Researcher: A loop histidine stands out on this target, UniProt Q58102, because both chains of the starting antibody Fv touch it.

The target sequence is: LMDVHVLFSGGKDSSLSAVILKKLGYNPHLITINFGVIPSYKLAEETAKILGFKHKVITLDRKIVEKAADMIIEHKYPGPAIQYVHKTVLEILADEYSILADGTRRDDRVPKLSYSEIQSLEMRKNIQYITPLMGFGYKTLRHLASEFFILEEIKSGTKLSSDYEAEIRHILKERGESPEKYFPEHKQTRVVGLKKEI

The starting heavy and light sequences are: VH: EVQLVESGGGLVKPGGSLRLSCAASGFTFSDYYMSWVRQTPEKRLEWVAYISTSGSTIYFPDSVQGRFTISRDNAKNSLYLQMNSLRAEDTAVYYCAREPWYDEEYFDYWGQGTTVTVSS VL: DIVMTQTPLSLSVTPGQPASISCKSSQSLLHYQGRTYLNWYLQKPGQSPQLLIYEVSNRFSGVPDRFSGSGSGTDFTLKISRVEAEDVGVYYCMQSIQLPYTFGGGTKVEIK

Predicted complex (target, then binder):
């Protein structure tokens, strides 16, 4: 079995990516990134236990999300900052792991590497970068998630969120900004159970 | 065929209580997020309650927070709205509404509604 | 709370002619991940609301192709290319980018 390291938030997409990779014969190892701002990884740890995959939390330099906050304040829009964080995380992990994956979907705008960015990452770091959901349309992803998962929705940006957004929101608050100005109070899904064995 | 049937509406005095029920059929009820949406006599639509598939996550707007309670019984395919401390402005037709699962945030099917009148 | 403003409040339309309804939100409905959370419903006389269009421009199952949605950010439009008798009712827009979900005030469409 080939080991694959999956960027993992505990949400439906990164969870589905891990399941698909397992079904294809890989051995998934889940990685949740933290920047030392708040313990945003707790939900991802719970979901990893539910899925039954090995999981670790890797703490990276807080300066990465400090810069993301700078970008949001300057540009008044979080997209470029989220993209910056995701690319930086992939660059760092590529120094340690030869096969990386995440939950990027065909219909995602951000975070998402372009074809040329993927080629550059793979060639410069001598790795494989796998986006298992890119080949599926929305209807197929919905069907697959409903076959495997029990989903619950939470508001984004709460301490219960395990994505990059939670720590960036916290930094914005520290700086006297209102995170709601940049990040809507949108519902996010998380996996809270399984409907069938993986 | 998806069906949602509300019941339990009626006339109630201000300060009173009422419990609404929504019976679901034609789909796997436990897989869906559910909401209550009300329509005032002026024909305005107002979302008033949300409940997740397991019932573990619940939301209300400020207008009803602390007065309304939402619950579900997945074994009975039933959704409930307990309304306490009712006010005249709660007078409305109350619909149960289904949200499709996974990334879809709109109400794809609505019940026929049950009328609540709060009047002296 | 996001305020949704519809115009006009009512339309009288000759059968077979186009109709256009505007919906404006007090905040952008575009999520930075790329989706726009604006939906349209029709409530026919004596009926409950029914979904017409989700996420700006996607017709729900069974909705005729004479209905189309467009727009971005805060400004959205529902168009009916040729109004038919069965299209009579009240049209509502709804944002679902954040809680509480909020609806426009409605646009009543009638046949002349």
């Amino acid at each position: 079995l080939m080991d694959v390291h999956v960027l993992f938030s505990g949400g439906k997409d990164s969870s589905l990516s891990a399941v698909i990779l397992k079904k294809l014969g890989y051995n998934p190892h889940l990685i949740t990134i933290n920047f030392g701002v708040i313990p945003s990884y707790k939900l991802a740890e719970e979901t990893a236990k539910i899925l039954g995959f090995k999981h670790k939390v890797i703490t990276l330099d807080r300066k990465i999300v400090e810069k993301a906050a700078d970008m949001i304040i300057e540009h008044k829009y979080p997209g470029p900052a989220i993209q910056y964080v995701h690319k930086t995380v992939l660059e760092i992990l590529a120094d340690e792991y030869s096969i990386l994956a995440d939950g990027t979907r065909r219909d995602d705008r951000v975070p998402k590497l372009s074809y040329s960015e993927i080629q550059s990452l793979e060639m410069r770091k001598n790795i494989q970068y796998i986006t298992p959901l890119m080949g599926f349309g929305y209807k197929t992803l919905r069907h697959l998630a409903s076959e495997f998962f029990i989903l619950e929705e939470i508001k984004s940006g709460t301490k219960l969120s395990s994505d990059y957004e939670a720590e960036i929101r916290h930094i914005l608050k520290e700086r006297g900004e209102s995170p709601e100005k940049y990040f809507p109070e949108h519902k996010q899904t998380r996996v809270v159970g399984l409907k069938k064995e993986i | 065929e998806v069906q949602l049937v509300e019941s339990g509406g009626g006339l109630v005095k201000p300060g009173g209580s009422l419990r609404l029920s929504c019976a679901a059929s034609g789909f796997t009820f436990s897989d869906y997020y559910m909401s209550w949406v009300r329509q005032t006599p002026e024909k305005r639509l107002e979302w008033v309650a949300y409940i997740s598939t397991s019932g573990s996550t619940i939301y209300f707007p400020d207008s009803v927070q602390g007065r309304f309670t939402i619950s579900r019984d997945n074994a009975k395919n039933s959704l409930y709205l307990q309304m306490n401390s009712l006010r005249a402005e709660d007078t409305a037709v109350y619909y149960c509404a289904r949200e499709p699962w996974y990334d879809e945030e709109y109400f794809d099917y609505w019940g026929q509604g049950t009328t609540v009148t709060v009047s002296s | 709370d996001i305020v949704m403003t519809q115009t006009p409040l009512s339309l009288s339309v000759t059968p077979g002619q186009p109709a256009s309804i505007s919906c404006k939100s007090s905040q952008s409905l575009l999520h930075y991940q790329g989706r726009t959370y604006l939906n349209w419903y029709l409530q026919k006389p004596g009926q409950s609301p029914q979904l017409l269009i989700y996420e700006v421009s996607n017709r729900f199952s069974g909705v005729p192709d004479r209905f189309s949605g467009s727009g971005s950010g805060t400004d959205f439009t529902l168009k009916i290319s040729r109004v038919e008798a069965e299209d009579v009712g009240v049209y509502y827009c709804m944002q679902s980018i954040q809680l509480p979900y909020t609806f426009g005030g409605g646009t009543k469409v009638e046949i002349k």

What surrounds that histidine?

Modeller: It is His186, next to Lys187. The site also offers an acidic strand at Glu152 and Glu153, and a partly hydrophobic, positively charged patch around Lys12, Leu141 and Arg142. All structures and outcomes here are computed, not measured. Numbering is sequential along each chain; residues marked heavy or light are the antibody's, and the rest are the target's. Each variant is compared with the parent sequence, the best design so far.

Researcher: In CDR-L1, light Tyr32 rests against Tyr77, Pro78, Ile82 and Phe183 and hydrogen-bonds to Glu165, while light Tyr37 bonds to His186. What do light Y32K and Y37Q do?

Modeller: The pair is computed to be strongly unfavorable. No reliable binding pose emerges, possibly because flexible polar side chains cannot replace the packing of the rings.

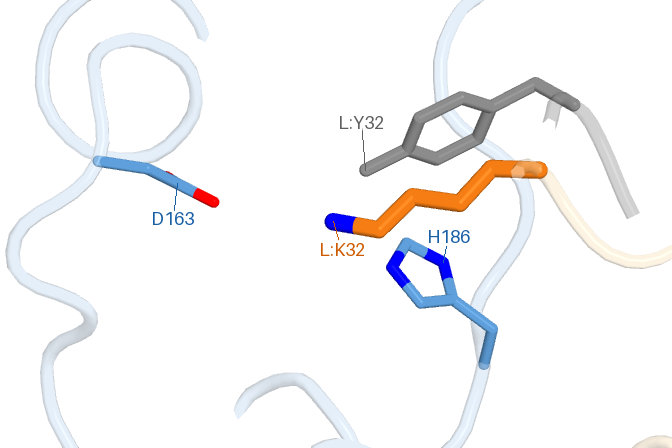
Light Y32K near Asp163 and His186, with the old binder overlaid on the new pose, the old side chain gray, the new orange and target residues blue. Each close-up shows one of several predicted models, with close polar atoms joined by dashes; some don't hold up in repeat predictions, and the text doesn't count them.

Researcher: Heavy Ser56 in CDR-H2 hydrogen-bonds to Glu152, and heavy Asp103 in CDR-H3 forms salt bridges with Lys12 and Arg105. What about heavy S56D with D103W?

Modeller: This is computed to be very unfavorable, with no trustworthy pose. Placing an acid beside Glu152 and removing one from the basic patch could both hurt.

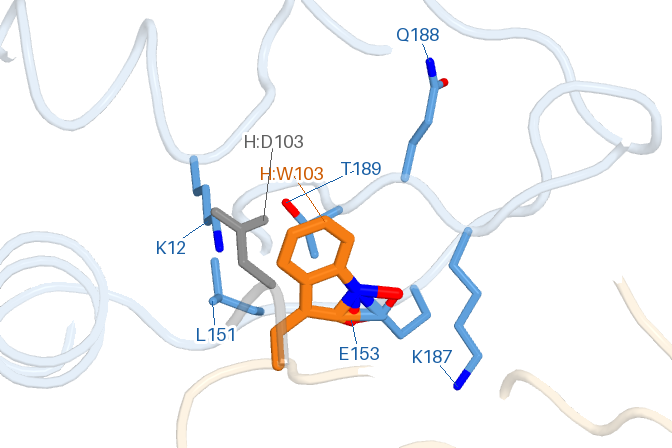
Heavy D103W near Lys12, Leu151, Glu153 and Lys187, with the old binder overlaid on the new pose.

Researcher: Light Leu99 in CDR-L3 lies against Lys155 and Lys187. And light L99W?

Modeller: It is computed to be neutral, so the parent sequence stays. Tryptophan keeps both contacts and adds a backbone hydrogen bond with Glu185, but heavy Tyr50 and heavy Ser52 lose contacts, perhaps cancelling the gain.

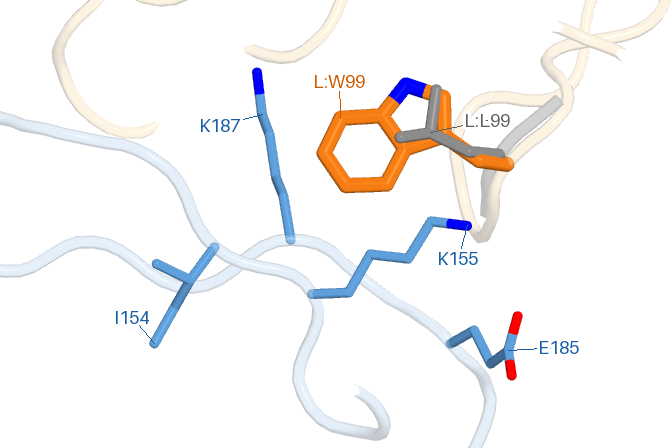
Light L99W with Lys155, Glu185 and Lys187.

Researcher: Heavy Asp31 in CDR-H1 makes a salt bridge with Lys195. How does heavy D31Y fare?

Modeller: The replacement is computed to be unfavorable. Tyrosine removes the charge and adds bulk, but the pose is too uncertain to say which matters.

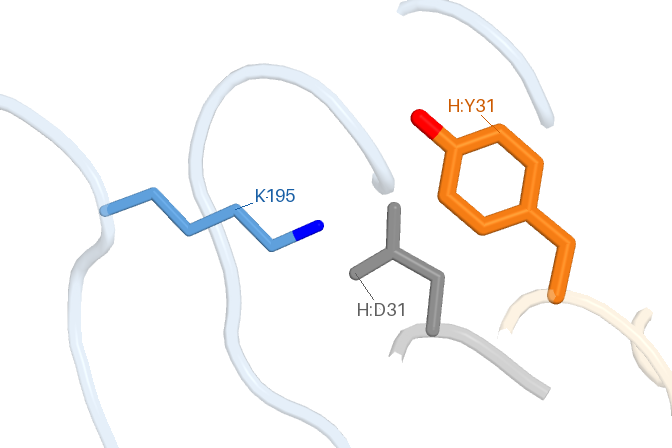
Heavy D31Y with Lys195.

Researcher: Light Leu30 grazes Tyr77, and light Glu55 in CDR-L2 has no stable target contact. What happens with light L30F and E55K?

Modeller: Together they are computed to be favorable, and both enter the parent sequence. Light Phe30 packs against Tyr77 and Arg109. Light Lys55 still lacks a steady partner, but light Arg35 gains salt bridges with Asp107 and Asp108. Either the added packing or the shift in charge may be responsible.

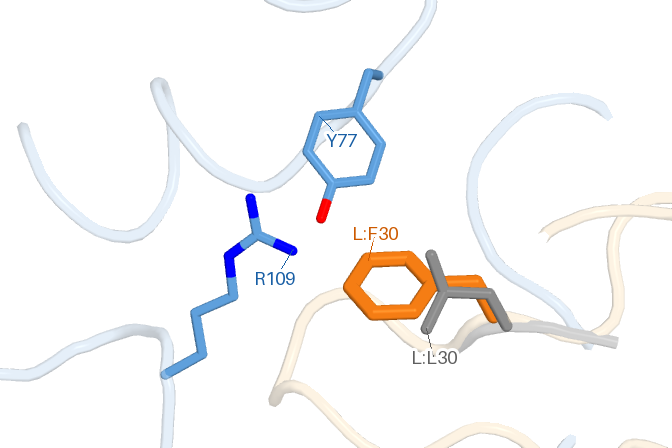
Light L30F with Tyr77 and Arg109.

Researcher: Light Gln98 in CDR-L3 leans on Glu185. What does light Q98W give?

Modeller: A variant computed to be highly unfavorable, which cannot be placed reliably. A bulky indole probably fits this polar spot poorly.

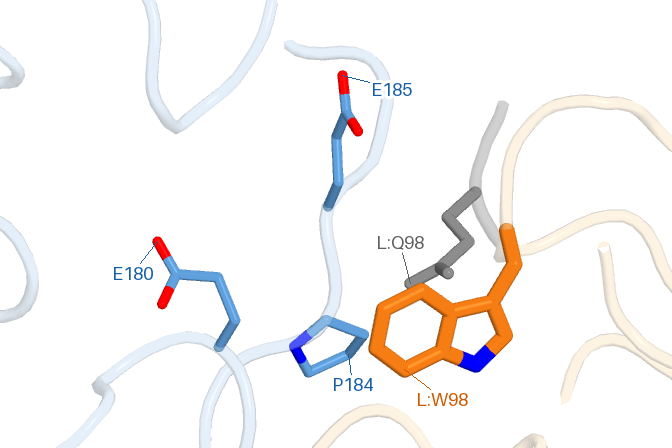
Light Q98W with Glu180, Pro184 and Glu185.

Researcher: Heavy Tyr102 sits among Lys12, Tyr138, Leu141, Arg142 and Ala145 and bonds to Asp13. Light Ile97 touches Pro184, and its backbone bonds to His186. What about heavy Y102V with light I97K?

Modeller: That is computed to be strongly unfavorable, again without a dependable pose. Valine likely underfills the ring's space, and lysine may be a poor partner for proline, though their effects cannot be separated.

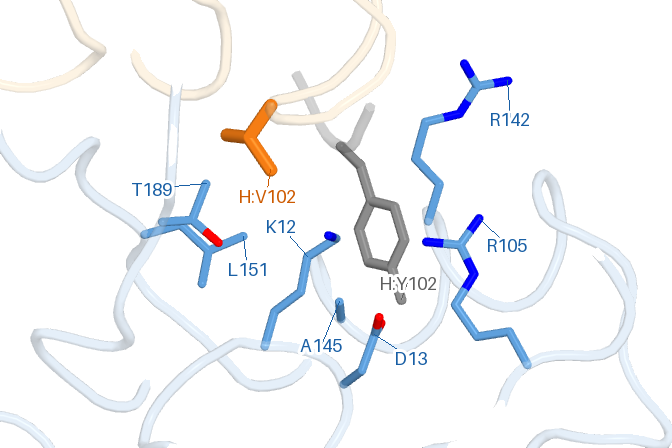
Heavy Y102V with Lys12, Asp13, Arg142 and Ala145.

Researcher: In CDR-H2, heavy Tyr50 now only brushes Glu153 and Lys187, and heavy Ser54 bonds to Glu152. Light Phe30 contacts Tyr77 and Arg109. How do heavy Y50W, heavy S54K and light F30L combine?

Modeller: They are computed to be neutral and are not kept. Heavy Trp50 packs against Glu153 and Lys187, heavy Lys54 trades the hydrogen bond for contact with Ile150, and light Leu30 touches only Tyr77. Heavy Asp103 loses its salt bridges, which may offset the new packing.

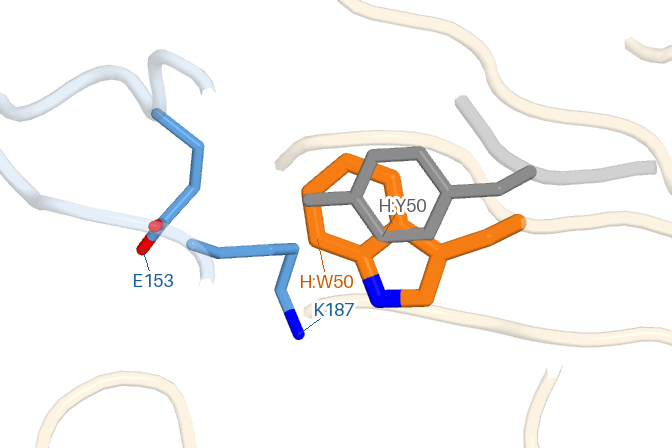
Heavy Y50W with Glu153 and Lys187.

Researcher: Light Gln33 shares a backbone hydrogen bond with Arg109, which light Phe30 also touches. What about light Q33R with F30L?

Modeller: The result is computed to be neutral, leaving the parent sequence alone. Light Arg33 keeps the backbone bond and adds a salt bridge with Asp108, while light Leu30 gives up Arg109. An exposed charge pair may add little.

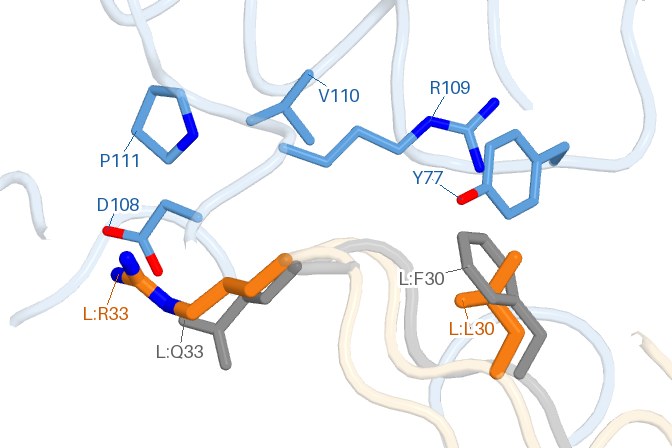
Light Q33R and F30L with Tyr77, Asp108 and Arg109.

Researcher: And just heavy Y50W with light F30L, replacing the rings near Glu153 and Tyr77 respectively?

Modeller: This pairing is computed to be favorable and becomes the parent sequence. Heavy Trp50 lies against Glu153 and Lys187, plausibly filling space that tyrosine leaves open, and light Leu30 retains Tyr77. The neutral variant with heavy Trp50 differs only by heavy S54K, so that lysine appears to erase the benefit.

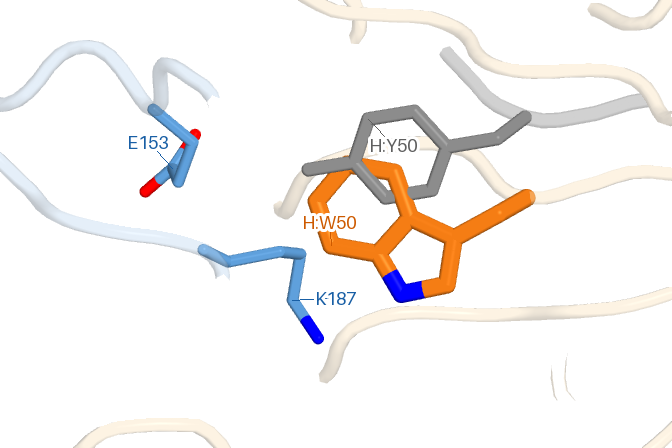
Heavy Y50W beside Glu153 and Lys187.

Researcher: Heavy Ser35 in CDR-H1 and heavy Ser54 have no steady target partners here, and light Leu30 touches Tyr77. What comes of heavy S35N, heavy S54R and light L30F?

Modeller: They are computed to be slightly unfavorable. Heavy Arg54 reaches Ile150, bonds to the Leu151 backbone and pairs with Glu152. Heavy Asn35 makes no lasting contact, and light Phe30 stays on Tyr77. These contacts do not explain the small decline.

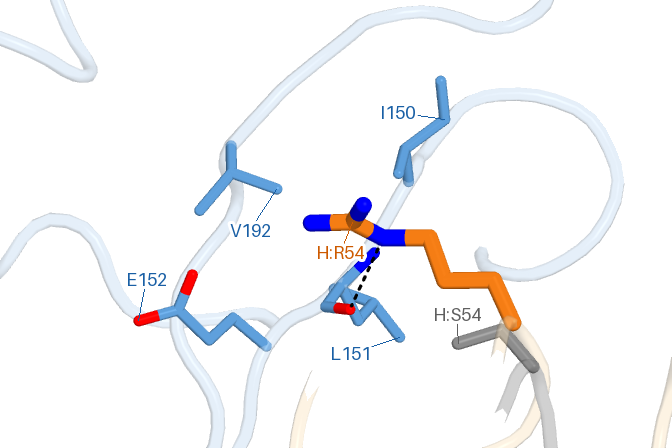
Heavy S54R with Ile150, Leu151 and Glu152.

Researcher: Heavy Tyr102 packs in the basic patch and bonds to Asp13. Heavy Asp103 pairs with Lys12 and Arg105, close to the like charge of Asp13, and heavy Ser54 remains unengaged. What about heavy S54R, Y102F and D103E?

Modeller: The combination is computed to be favorable, and all three carry forward. Heavy Phe102 loses the Asp13 bond but gains packing and a backbone bond with Tyr138. Heavy Glu103 keeps both salt bridges and also packs against Lys12, while heavy Arg54 touches Ile150. A plain ring and a longer acid may seat CDR-H3 better, though no replacement is isolated.

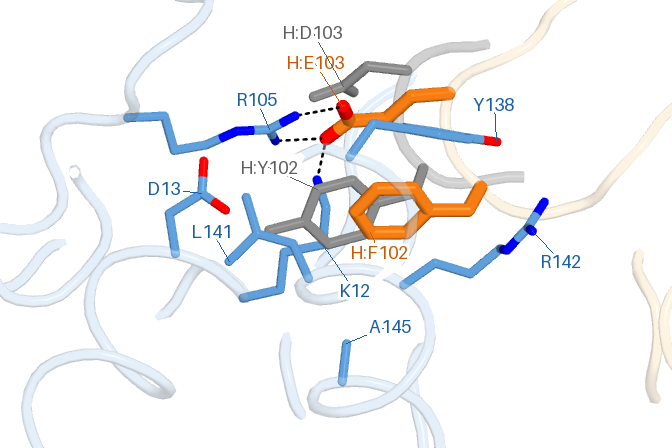
Heavy Y102F and D103E with Lys12, Asp13, Arg105, Tyr138 and Arg142.

Researcher: Heavy Phe102 now contacts Lys12, Tyr138, Leu141 and Arg142, while heavy Ser35 has no steady contact. How do heavy S35N and F102Y fare?

Modeller: They are computed to be unfavorable. Heavy Asn35 finds no partner. Heavy Tyr102 regains Asp13 but leaves Tyr138, and heavy Glu104 loses its bond to Tyr138, suggesting that engaging Tyr138 is worth more here.

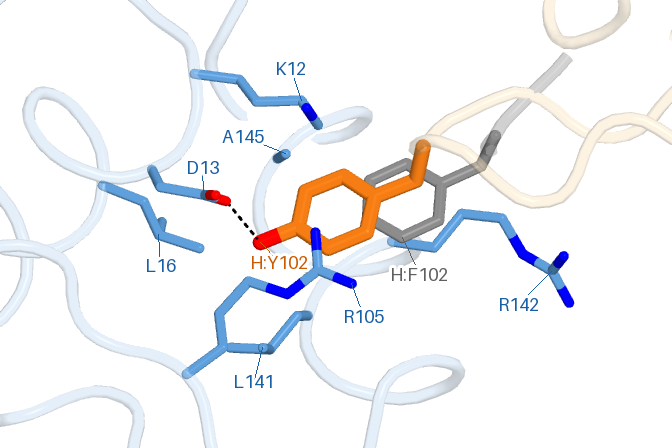
Heavy F102Y with Lys12, Asp13, Leu141 and Arg142.

Researcher: Suppose heavy S35N and F102Y come with heavy E103D, shortening the acid that pairs with Lys12 and Arg105?

Modeller: That too is computed to be unfavorable. Heavy Tyr102 again swaps Tyr138 for Asp13, and heavy Asp103 touches Tyr138 but makes neither salt bridge. The shorter acid offers no rescue, perhaps because it reaches those charges less readily.

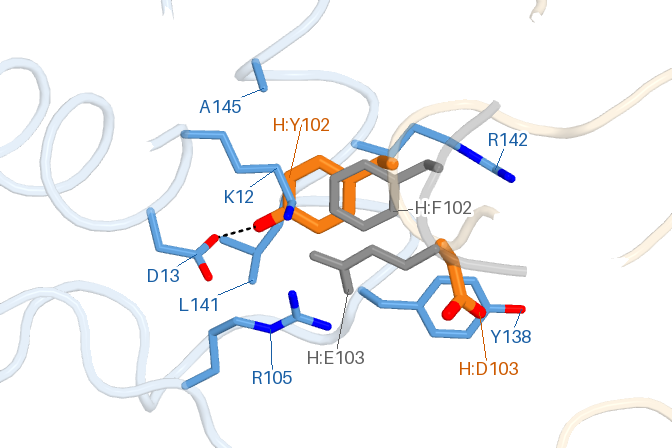
Heavy F102Y and E103D with Lys12, Asp13, Arg105 and Tyr138.

Researcher: Heavy Trp50 covers Glu153 and Lys187, light Tyr37 bonds to His186, and light Ile97 contacts Pro184 and His186. What about heavy W50E with light Y37Q and I97L?

Modeller: This variant is computed to be very unfavorable. Heavy Glu50 pairs with Lys187 but sits near the negative Glu153. Light Gln37 loses the target, and light Leu97 keeps Pro184 without the backbone bond to His186. Repulsion and a looser hold on the histidine are both likely costs.

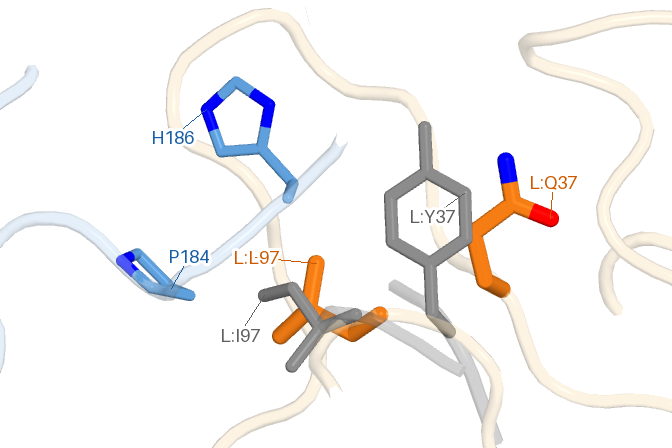
Light I97L and Y37Q with Pro184 and His186.

Researcher: Heavy Trp101 rests on Arg142, Ser146 and Leu151, light Ser96 skims His186, and light Ile97 lies on Pro184. What do heavy W101D, light S96N and light I97Y do?

Modeller: They are computed to be unfavorable. Heavy Asp101 forms a salt bridge with Arg142, both new light residues bond to His186 through their backbones, and light Tyr97 keeps Pro184. However, the indole's packing disappears and heavy Phe102 loses packing against Tyr138 and Leu141, which probably outweighs the new charge pair.

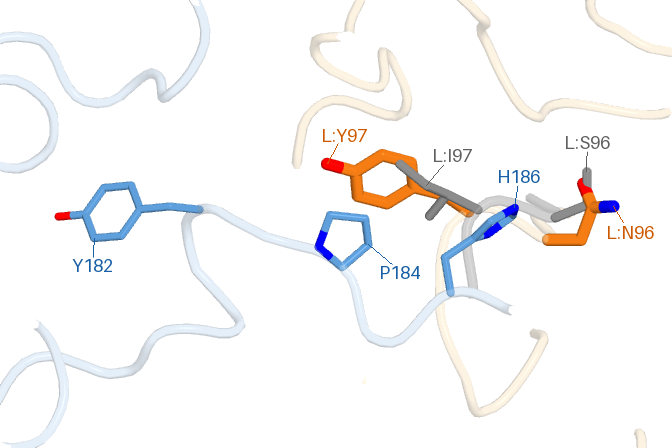
Light I97Y and S96N with Tyr182, Pro184 and His186.

Researcher: Heavy Ser52 is only just in reach of Glu153, as light Gln27 is of Glu180, and heavy Ser35 has no stable partner. What about heavy S35N, heavy S52N and light Q27K?

Modeller: The set is computed to be favorable and is kept. Heavy Asn52 packs against Glu153 and hydrogen-bonds to it, light Lys27 bonds to the Glu180 backbone, and heavy Asn35 still makes no steady contact. Longer polar side chains seem to close small gaps, though their individual shares are unknown.

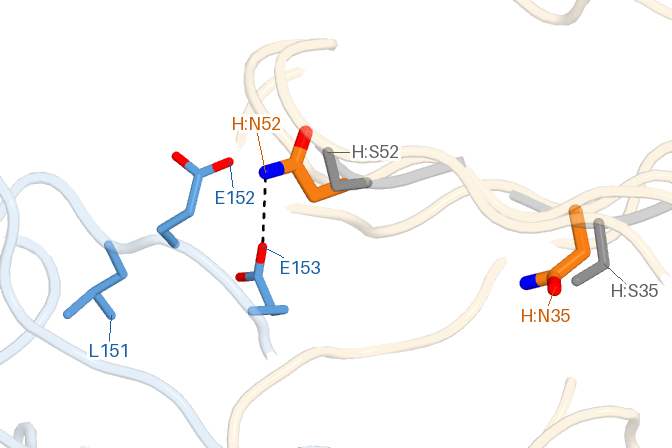
Heavy S52N and S35N with Leu151, Glu152 and Glu153.

Researcher: Which design is best overall?

Modeller: That last variant, which is predicted to be far more favorable than the start. It carries heavy S35N, Y50W, S52N, S54R, Y102F and D103E, plus light Q27K and E55K.

Its sequences are: VH: EVQLVESGGGLVKPGGSLRLSCAASGFTFSDYYMNWVRQTPEKRLEWVAWINTRGSTIYFPDSVQGRFTISRDNAKNSLYLQMNSLRAEDTAVYYCAREPWFEEEYFDYWGQGTTVTVSS VL: DIVMTQTPLSLSVTPGQPASISCKSSKSLLHYQGRTYLNWYLQKPGQSPQLLIYKVSNRFSGVPDRFSGSGSGTDFTLKISRVEAEDVGVYYCMQSIQLPYTFGGGTKVEIK

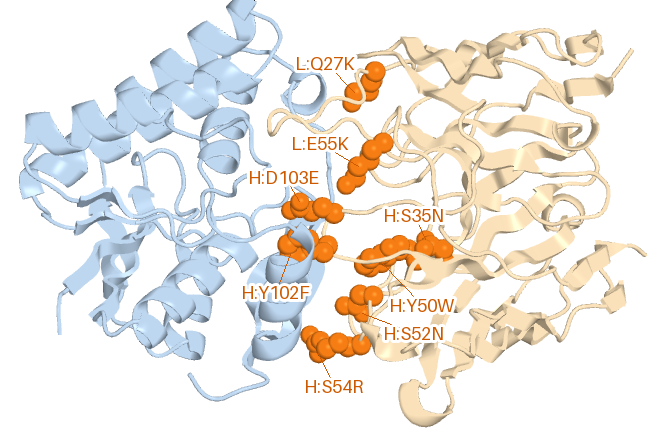
The whole final complex, with the target pale blue, the binder pale orange and side chains that differ from the start as orange spheres.

Researcher: So what does this target want from a binder?

Modeller: The predictions favor aromatic packing bordered by matched polar groups. In CDR-H3, that means heavy Trp101 and heavy Phe102 against the helix around Arg142, with heavy Glu103 reaching Lys12 and Arg105. In CDR-H2, they favor heavy Trp50 over Glu153 and Lys187, and hydrogen-bond donors such as heavy Asn52 and heavy Ser56 along the acidic strand. They also favor keeping light Tyr32 by Pro78 and Phe183, light Tyr37 on His186, a hydrophobic light Ile97 on Pro184 and a slim, polar light Gln98 by Glu185.

They disfavor tryptophan at light 98 and tyrosine at heavy 31. Less certainly, since these replacements come in groups, they disfavor acids facing Glu152 or Glu153 and giving up a packed ring, even in exchange for a salt bridge.